Engineer: The target is a TonB C-terminal domain-containing protein from Alteromonas: MKYAFLASVFTLLSFNVHAVDVFGAVEITHLSPEKAERIWEREKQVMPRSPKAMAMKSVRGCSVFKFDVTEEGKVKNLELVSSLPEAKHFKPVKKLIKGWDWKVIEGKAKANEQKLVRLDFCMNRESSESVEAQCKAQTQLACE

The starting binder is a nanobody, numbered sequentially: EVQLVESGGGLVQAGGSLRLSCVASGIDFSRGLQAWYRQPPGNERDWVATIFRRVTMYADSVKGRFTVSRDNAKNTLYLQMNSLEPEDTATYYCWDYGRNIWGQGTLVTVSS

In silico complex, binder last:
């Protein structure tokens, strides 16, 4: 009697659960005033991060805000004008805008300036470069 | 081809009214942002008014006297100018944000 030892190679199928990389971008579009007519600019030009509450809920889309920058450089009369999706998703953006520091553009005199500013929030799973390009393209779409 | 054409300028006495029009072709105003600017003789171009959806914004010098509006069916931007003053004398320009284009302008002269 020959006992054939069948060596069963049990290949363990490893299901690799990889952390899913999520890449985010924020774009700021100054809709009004026209560039040459602007008085106030943000002191720090670096794009902000998405507010934590929005990032935790994977909020994407756009929002348009109206506000004044006073002759003292303070934000007043801040109002959400339009958004996609609904306005409730962009409530944390008000605190973000109120936290910006403003400086007078060289060659301009301090005065009250009414601004219309759009913020776009984008996310994808491809790369930082891809999400930045996506977000720049998104700024060309309607925000409503 | 995208074009903006302003009209309705002219000579008017102080205290008078004018309505300016800006007709667009090759672009749809209805979902965009448009503005009126003006250039007084020998001076820089000044912002006058902006319209985006239901939001209108005005320079302090024209608040309460000027009204910007849009007729989307006619693809036309308007500026109603009331209680005109000599300081309102300028060439008035229509501007579209999305294409960053300007009209040729329409001259408004306010005599005292």
């Amino acid at each position: 009697m020959k006992y054939a030892f069948l060596a069963s190679v049990f290949t363990l199928l490893s299901f690799n659960v990889h952390a899913v990389d999520v890449f985010g971008a924020v774009e700021i579009t100054h809709l009004s005033p026209e560039k040459a007519e602007r008085i106030w600019e943000r002191e720090k030009q670096v794009m902000p991060r998405s507010p934590k509450a929005m990032a935790m809920k994977s909020v994407r889309g756009c929002s348009v805000f109206k506000f004044d920058v006073t002759e003292e450089g303070k934000v007043k009369n801040l109002e959400l004008v339009s958004s996609l999706p609904e306005a409730k998703h962009f409530k944390p953006v008000k605190k973000l805008i109120k936290g910006w520091d403003w400086k007078v553009i060289e060659g301009k005199a301090k005065a009250n300036e009414q601004k219309l500013v759009r913020l776009d929030f984008c996310m994808n799973r491809e790369s930082s470069e891809s999400v930045e390009a996506q977000c720049k393209a998104q700024t060309q779409l309607a925000c409503e | 081809e995208v074009q903006l054409v302003e009209s309705g300028g002219g000579l008017v006495q102080a205290g008078g009214s004018l309505r300016l029009s800006c007709v667009a072709s090759g672009i749809d105003f209805s979902r965009g942002l448009q503005a009126w600017y003006r250039q007084p003789p020998g001076n820089e171009r000044d912002w006058v008014a902006t319209i985006f959806r239901r939001v209108t914004m005005y320079a302090d010098s024209v608040k309460g006297r000027f009204t910007v509006s849009r007729d989307n069916a006619k693809n036309t931007l308007y500026l109603q100018m009331n209680s005109l003053e000599p300081e309102d004398t300028a060439t008035y320009y229509c501007w579209d944000y999305g294409r960053n284009i300007w009209g040729q302008g329409t001259l408004v002269t306010v005599s005292s």

Analyst: Every structure and outcome here comes from computational prediction, not from an assay.

Engineer: The first trial pairs R53L with W95E. Binder Arg53 touches target Ser82 and forms a salt bridge with Glu144, while binder Trp95 rests against target Glu34. How would predicted binding shift?

Analyst: It would likely weaken greatly, so the start remains the incumbent. No reliable pose emerges. Removing a positive charge and adding a negative one near target glutamates could both hurt.

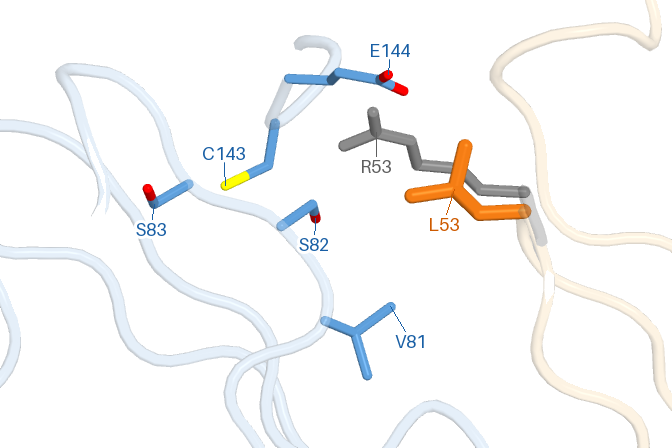
R53L near target Ser82 and Glu144, with the old side chain gray, the new one orange and target residues blue. Throughout, dashed lines are the polar contacts of just the one model drawn; a bond that most other predictions lack is treated as absent in the text.

Engineer: Tyr97 in the binder's CDR3 lies against target Leu31. Is Y97K a help, a hindrance, or neither?

Analyst: A large predicted help, and it becomes the incumbent. Lys97 keeps that contact and adds a salt bridge to target Glu34, which apparently outweighs the hydrogen bonds lost by binder Tyr37 and Thr50.

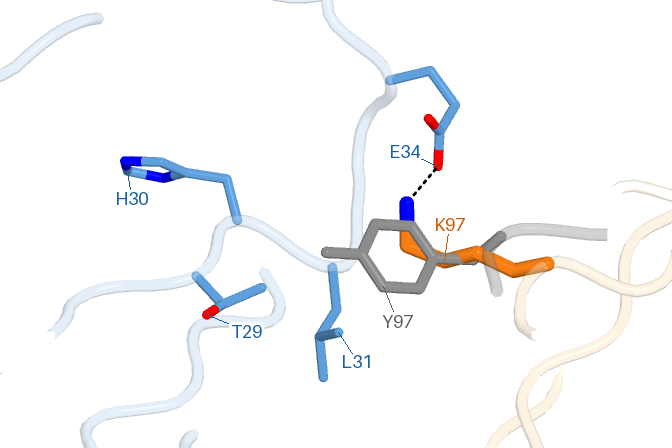
Y97K beside target Leu31 and Glu34.

Engineer: The incumbent's Met57, in CDR2, touches target Gln114. Does M57L strengthen modelled binding?

Analyst: Yes, modelled binding strengthens, and the mutation is kept. Leu57 meets target Lys66, Gln114, Lys115 and Leu116, suggesting that its branched shape fits these strands better. Binder Trp47 also gains a backbone hydrogen bond to target Glu37.

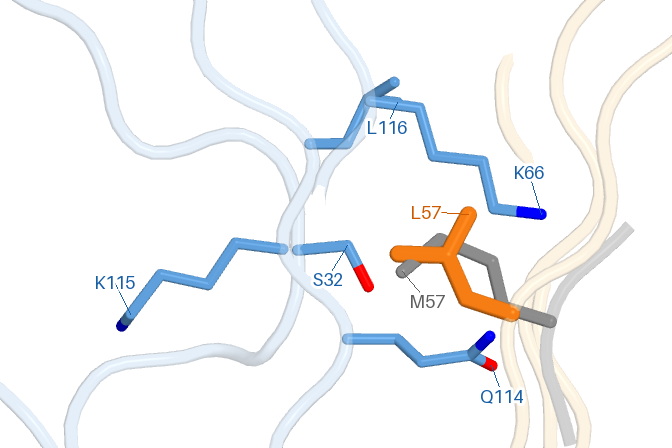
M57L among target Lys66, Gln114, Lys115 and Leu116.

Engineer: Binder Arg53 and Lys97 pair with target Glu144 and Glu34, respectively. What is the expected effect of R53I with K97Y?

Analyst: They are expected to diminish binding sharply, leaving no dependable pose. Both remove a salt bridge partner, a plausible cause, though their shares can't be separated.

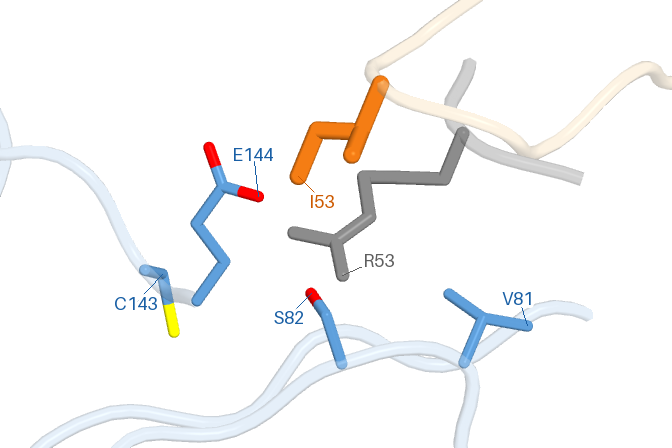
R53I near target Val81 and Glu144.

Engineer: Binder Thr56, in CDR2, makes a backbone hydrogen bond to target Lys66. Does T56E weaken or strengthen the computed grip?

Analyst: It weakens the computed grip and is dropped. The hydrogen bond survives, so the contacts don't explain the loss.

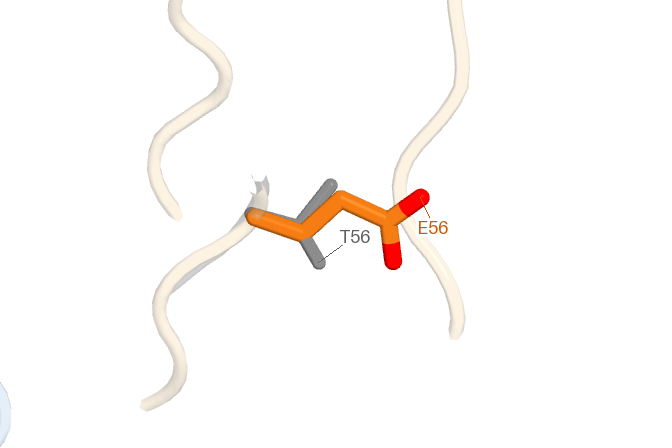
T56E, with no target residue close enough to draw.

Engineer: Binder Lys97 contacts target Leu31 and Glu34. Is the K97E variant predicted to bind more strongly?

Analyst: No, it is predicted to bind far more weakly, and its placement becomes uncertain. Reversing the charge probably turns attraction to target Glu34 into repulsion.

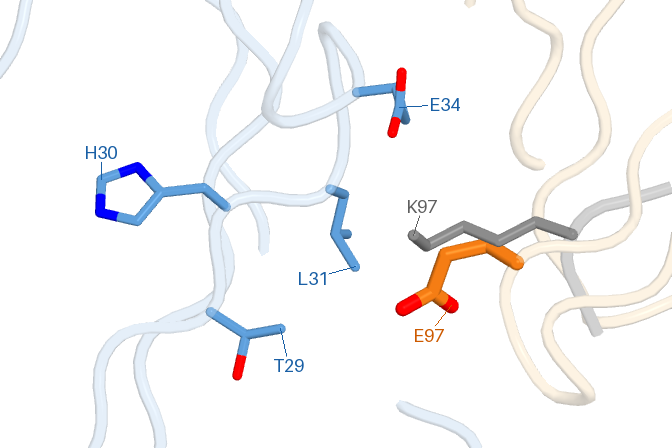
K97E beside target Leu31 and Glu34.

Engineer: Arg31 in the binder's CDR1 forms a salt bridge with target Glu144. How would predicted binding shift with R31L?

Analyst: It would likely weaken, so arginine stays. The leucine still touches target Glu144 but cannot pair with its charge, which suggests that contact alone is worth less here.

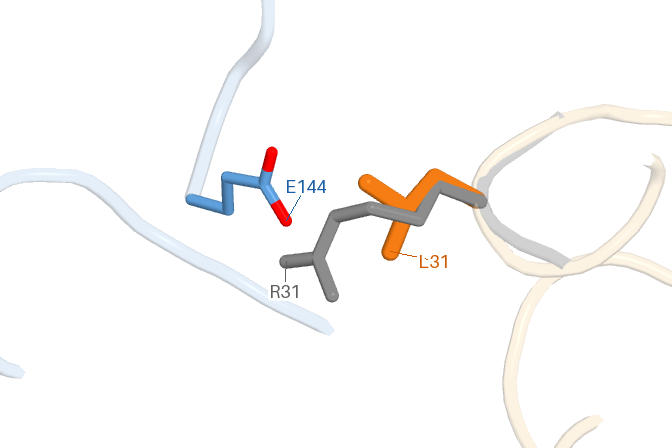
R31L beside target Glu144.

Engineer: Binder Leu33, in CDR1, touches target Leu31, and binder Phe52, in CDR2, covers target Val64, Val81 and Leu116. What is your verdict on L33N with F52K?

Analyst: A major predicted hindrance, with no trustworthy pose. Polar side chains probably suit this hydrophobic surface poorly, but neither mutation is tested alone.

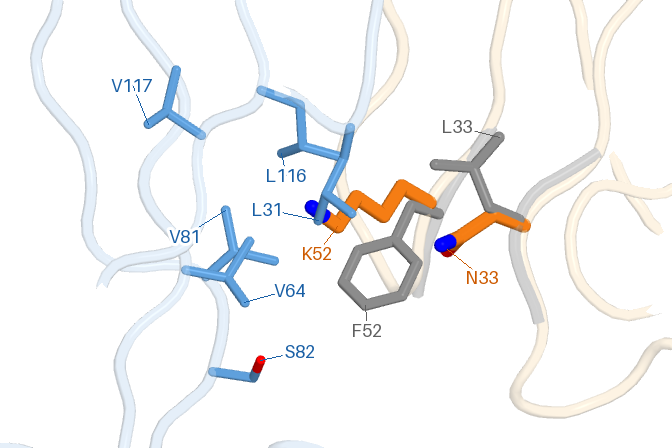
L33N and F52K laid onto the incumbent's pose, near target Leu31, Val64, Val81 and Leu116.

Engineer: Binder Leu57 sits against target Lys66 and Gln114 through Leu116, and binder Lys97 against target Leu31 and Glu34. Does L57Y with K97F strengthen modelled binding?

Analyst: No, modelled binding gets much weaker, and the binder can't be placed reliably. Phenylalanine cannot form the salt bridge, and tyrosine may be too bulky; either could contribute.

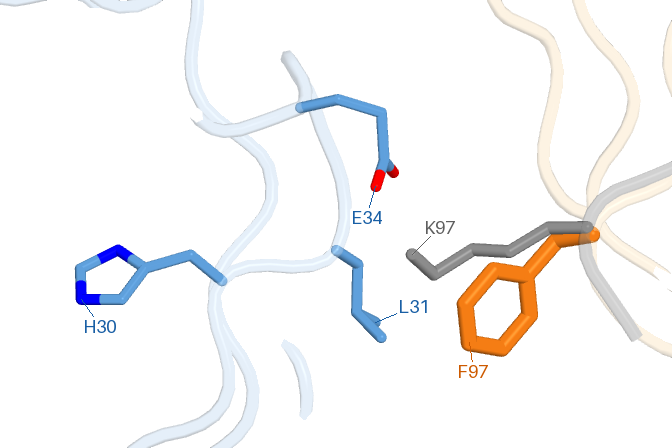
K97F laid onto the incumbent's pose, near target Leu31 and Glu34.

Engineer: Binder Val55, in CDR2, touches target Lys66 and Val81. What effect is expected from V55H?

Analyst: It is expected to diminish binding, so valine stays. His55 still meets target Val81 and gains a hydrogen bond to Glu79, but binder Phe52 loses contact with target Val64. The new bond may not repay the disturbed hydrophobic packing.

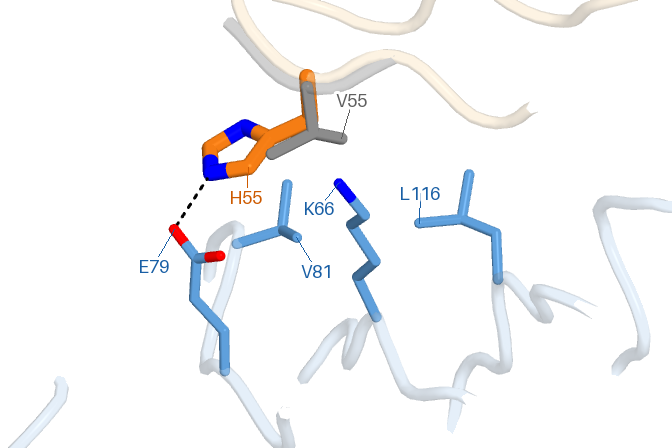
V55H near target Lys66, Glu79 and Val81.

Engineer: Back to binder Thr56 and its backbone bond to target Lys66: does T56W weaken or strengthen the predicted grip?

Analyst: It weakens the predicted grip greatly. Trp56 loses that bond and only grazes target Gln114, while binder Trp47 loses its contact with target Pro33 and its hydrogen bond to Glu37. The large ring may shift how the binder sits.

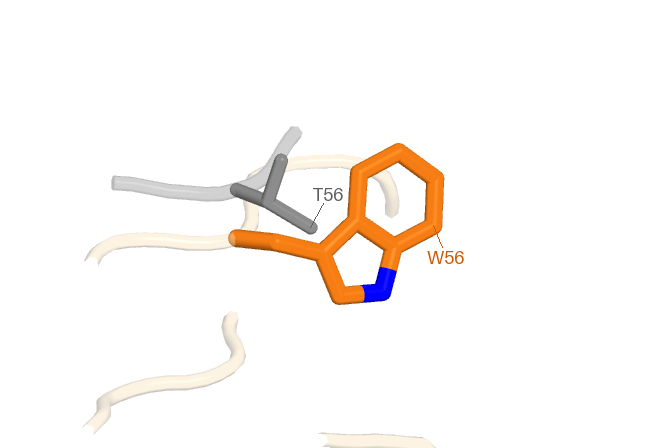
T56W, with no target residue near enough to show.

Engineer: Binder Trp95 and Lys97 both meet target Glu34, and the lysine also touches target Leu31. Is the variant with W95F and K97R predicted to bind more strongly?

Analyst: Yes, it is predicted to, and it becomes the incumbent. Both positions keep their contacts, and Arg97 adds a hydrogen bond to target Leu31's backbone. In the binder's framework, Tyr37 regains its bond to target Glu34's backbone, and Arg45 forms a salt bridge with target Glu37. Arginine's extra hydrogen bond donors or the smaller ring could help, so neither gets sole credit.

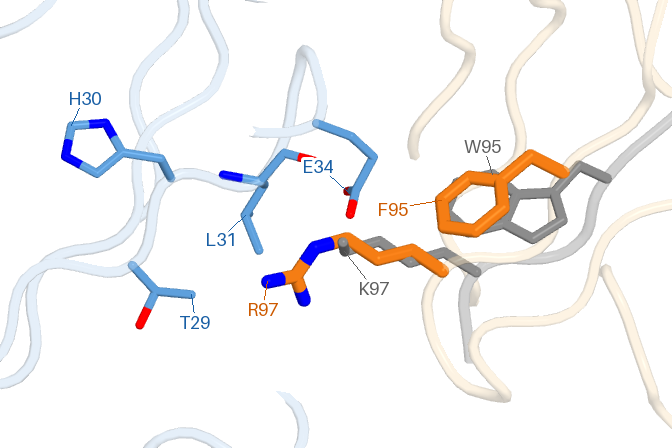
W95F and K97R near target Leu31 and Glu34.

Engineer: Binder Leu33 leans on target Leu31. How would computed binding shift with L33R?

Analyst: It would likely weaken greatly, even though Arg33 gains a salt bridge to target Glu34 and a hydrogen bond to Leu31's backbone. Binder Tyr37 loses its contacts with target Glu34 and Glu37. Perhaps a second arginine crowds a site that binder Arg97 already serves.

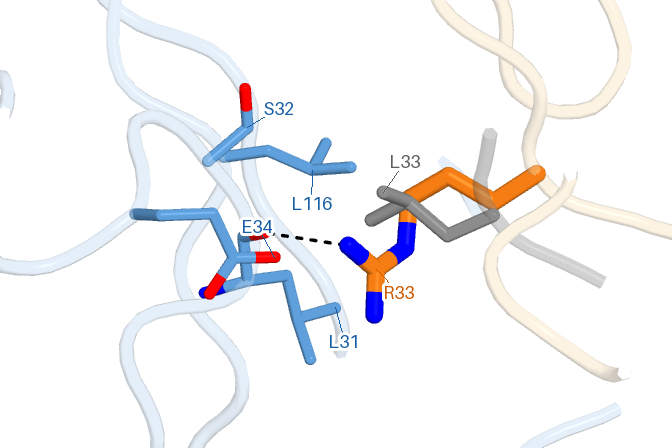
L33R near target Leu31, Ser32 and Glu34.

Engineer: Binder Arg97 bonds to target Glu34 and the backbone of Leu31. Is R97N a help, a hindrance, or neither?

Analyst: A large predicted hindrance. Asn97 merely brushes target Leu31, and binder Arg45 loses its salt bridge too. Asparagine is probably too short, and it has no charge to offer target Glu34.

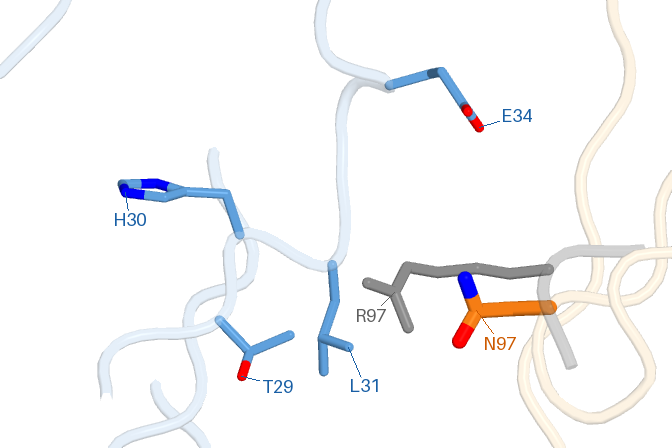
R97N beside target Leu31 and Glu34.

Engineer: Binder Arg53 pairs with target Glu144, and binder Arg97 with target Glu34. Does R53N with R97T strengthen predicted binding?

Analyst: No, predicted binding gets far weaker. The new residues hardly reach those glutamates, and binder Arg45 again loses its pairing with target Glu37. The lost salt bridges are the likely cause, though neither mutation is isolated.

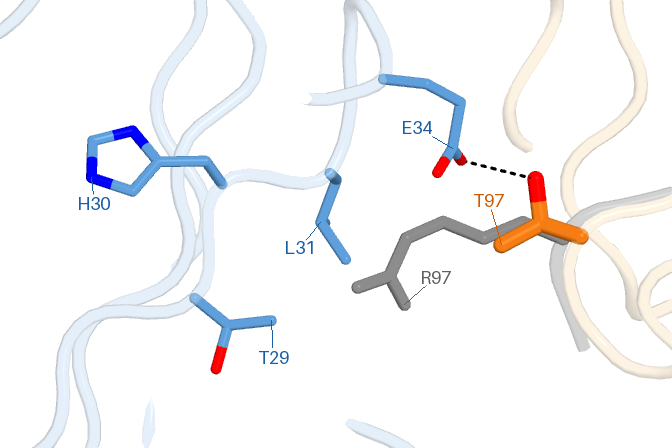
R97T beside target Leu31 and Glu34.

Engineer: Which design is best overall?

Analyst: The incumbent carrying M57L, W95F and Y97R, predicted to bind far better than the start: EVQLVESGGGLVQAGGSLRLSCVASGIDFSRGLQAWYRQPPGNERDWVATIFRRVTLYADSVKGRFTVSRDNAKNTLYLQMNSLEPEDTATYYCFDRGRNIWGQGTLVTVSS

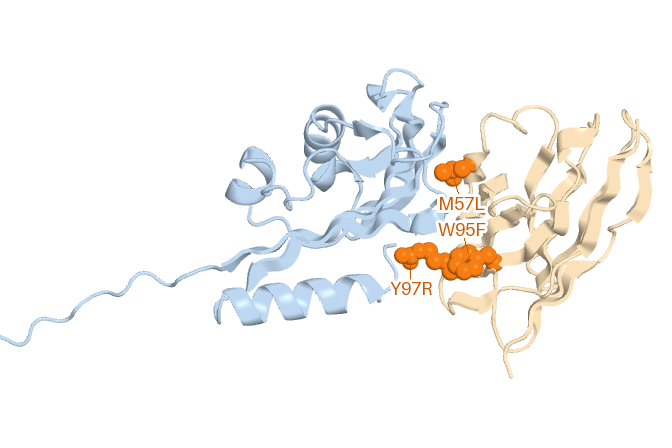
The final complex, with the target pale blue, the binder pale orange and the side chains that differ from the start as orange spheres.

Engineer: What does this target want from a binder?

Analyst: The predictions favor long, positive side chains facing its glutamates. The clearest case is arginine or lysine at binder position 97, opposite target Glu34. Binder Arg31 does the same for target Glu144, and probably so does binder Arg53, though it is only changed in pairs.

They also favor hydrophobic packing on the target's strands by binder Leu57, Val55, Leu33 and probably Phe52, with threonine kept at 56 and, less certainly, an aromatic ring at 95. They disfavor neutral or acidic residues at 97, glutamate or tryptophan at 56, and new polar bonds at 33 or 55 that come at the cost of neighbouring contacts.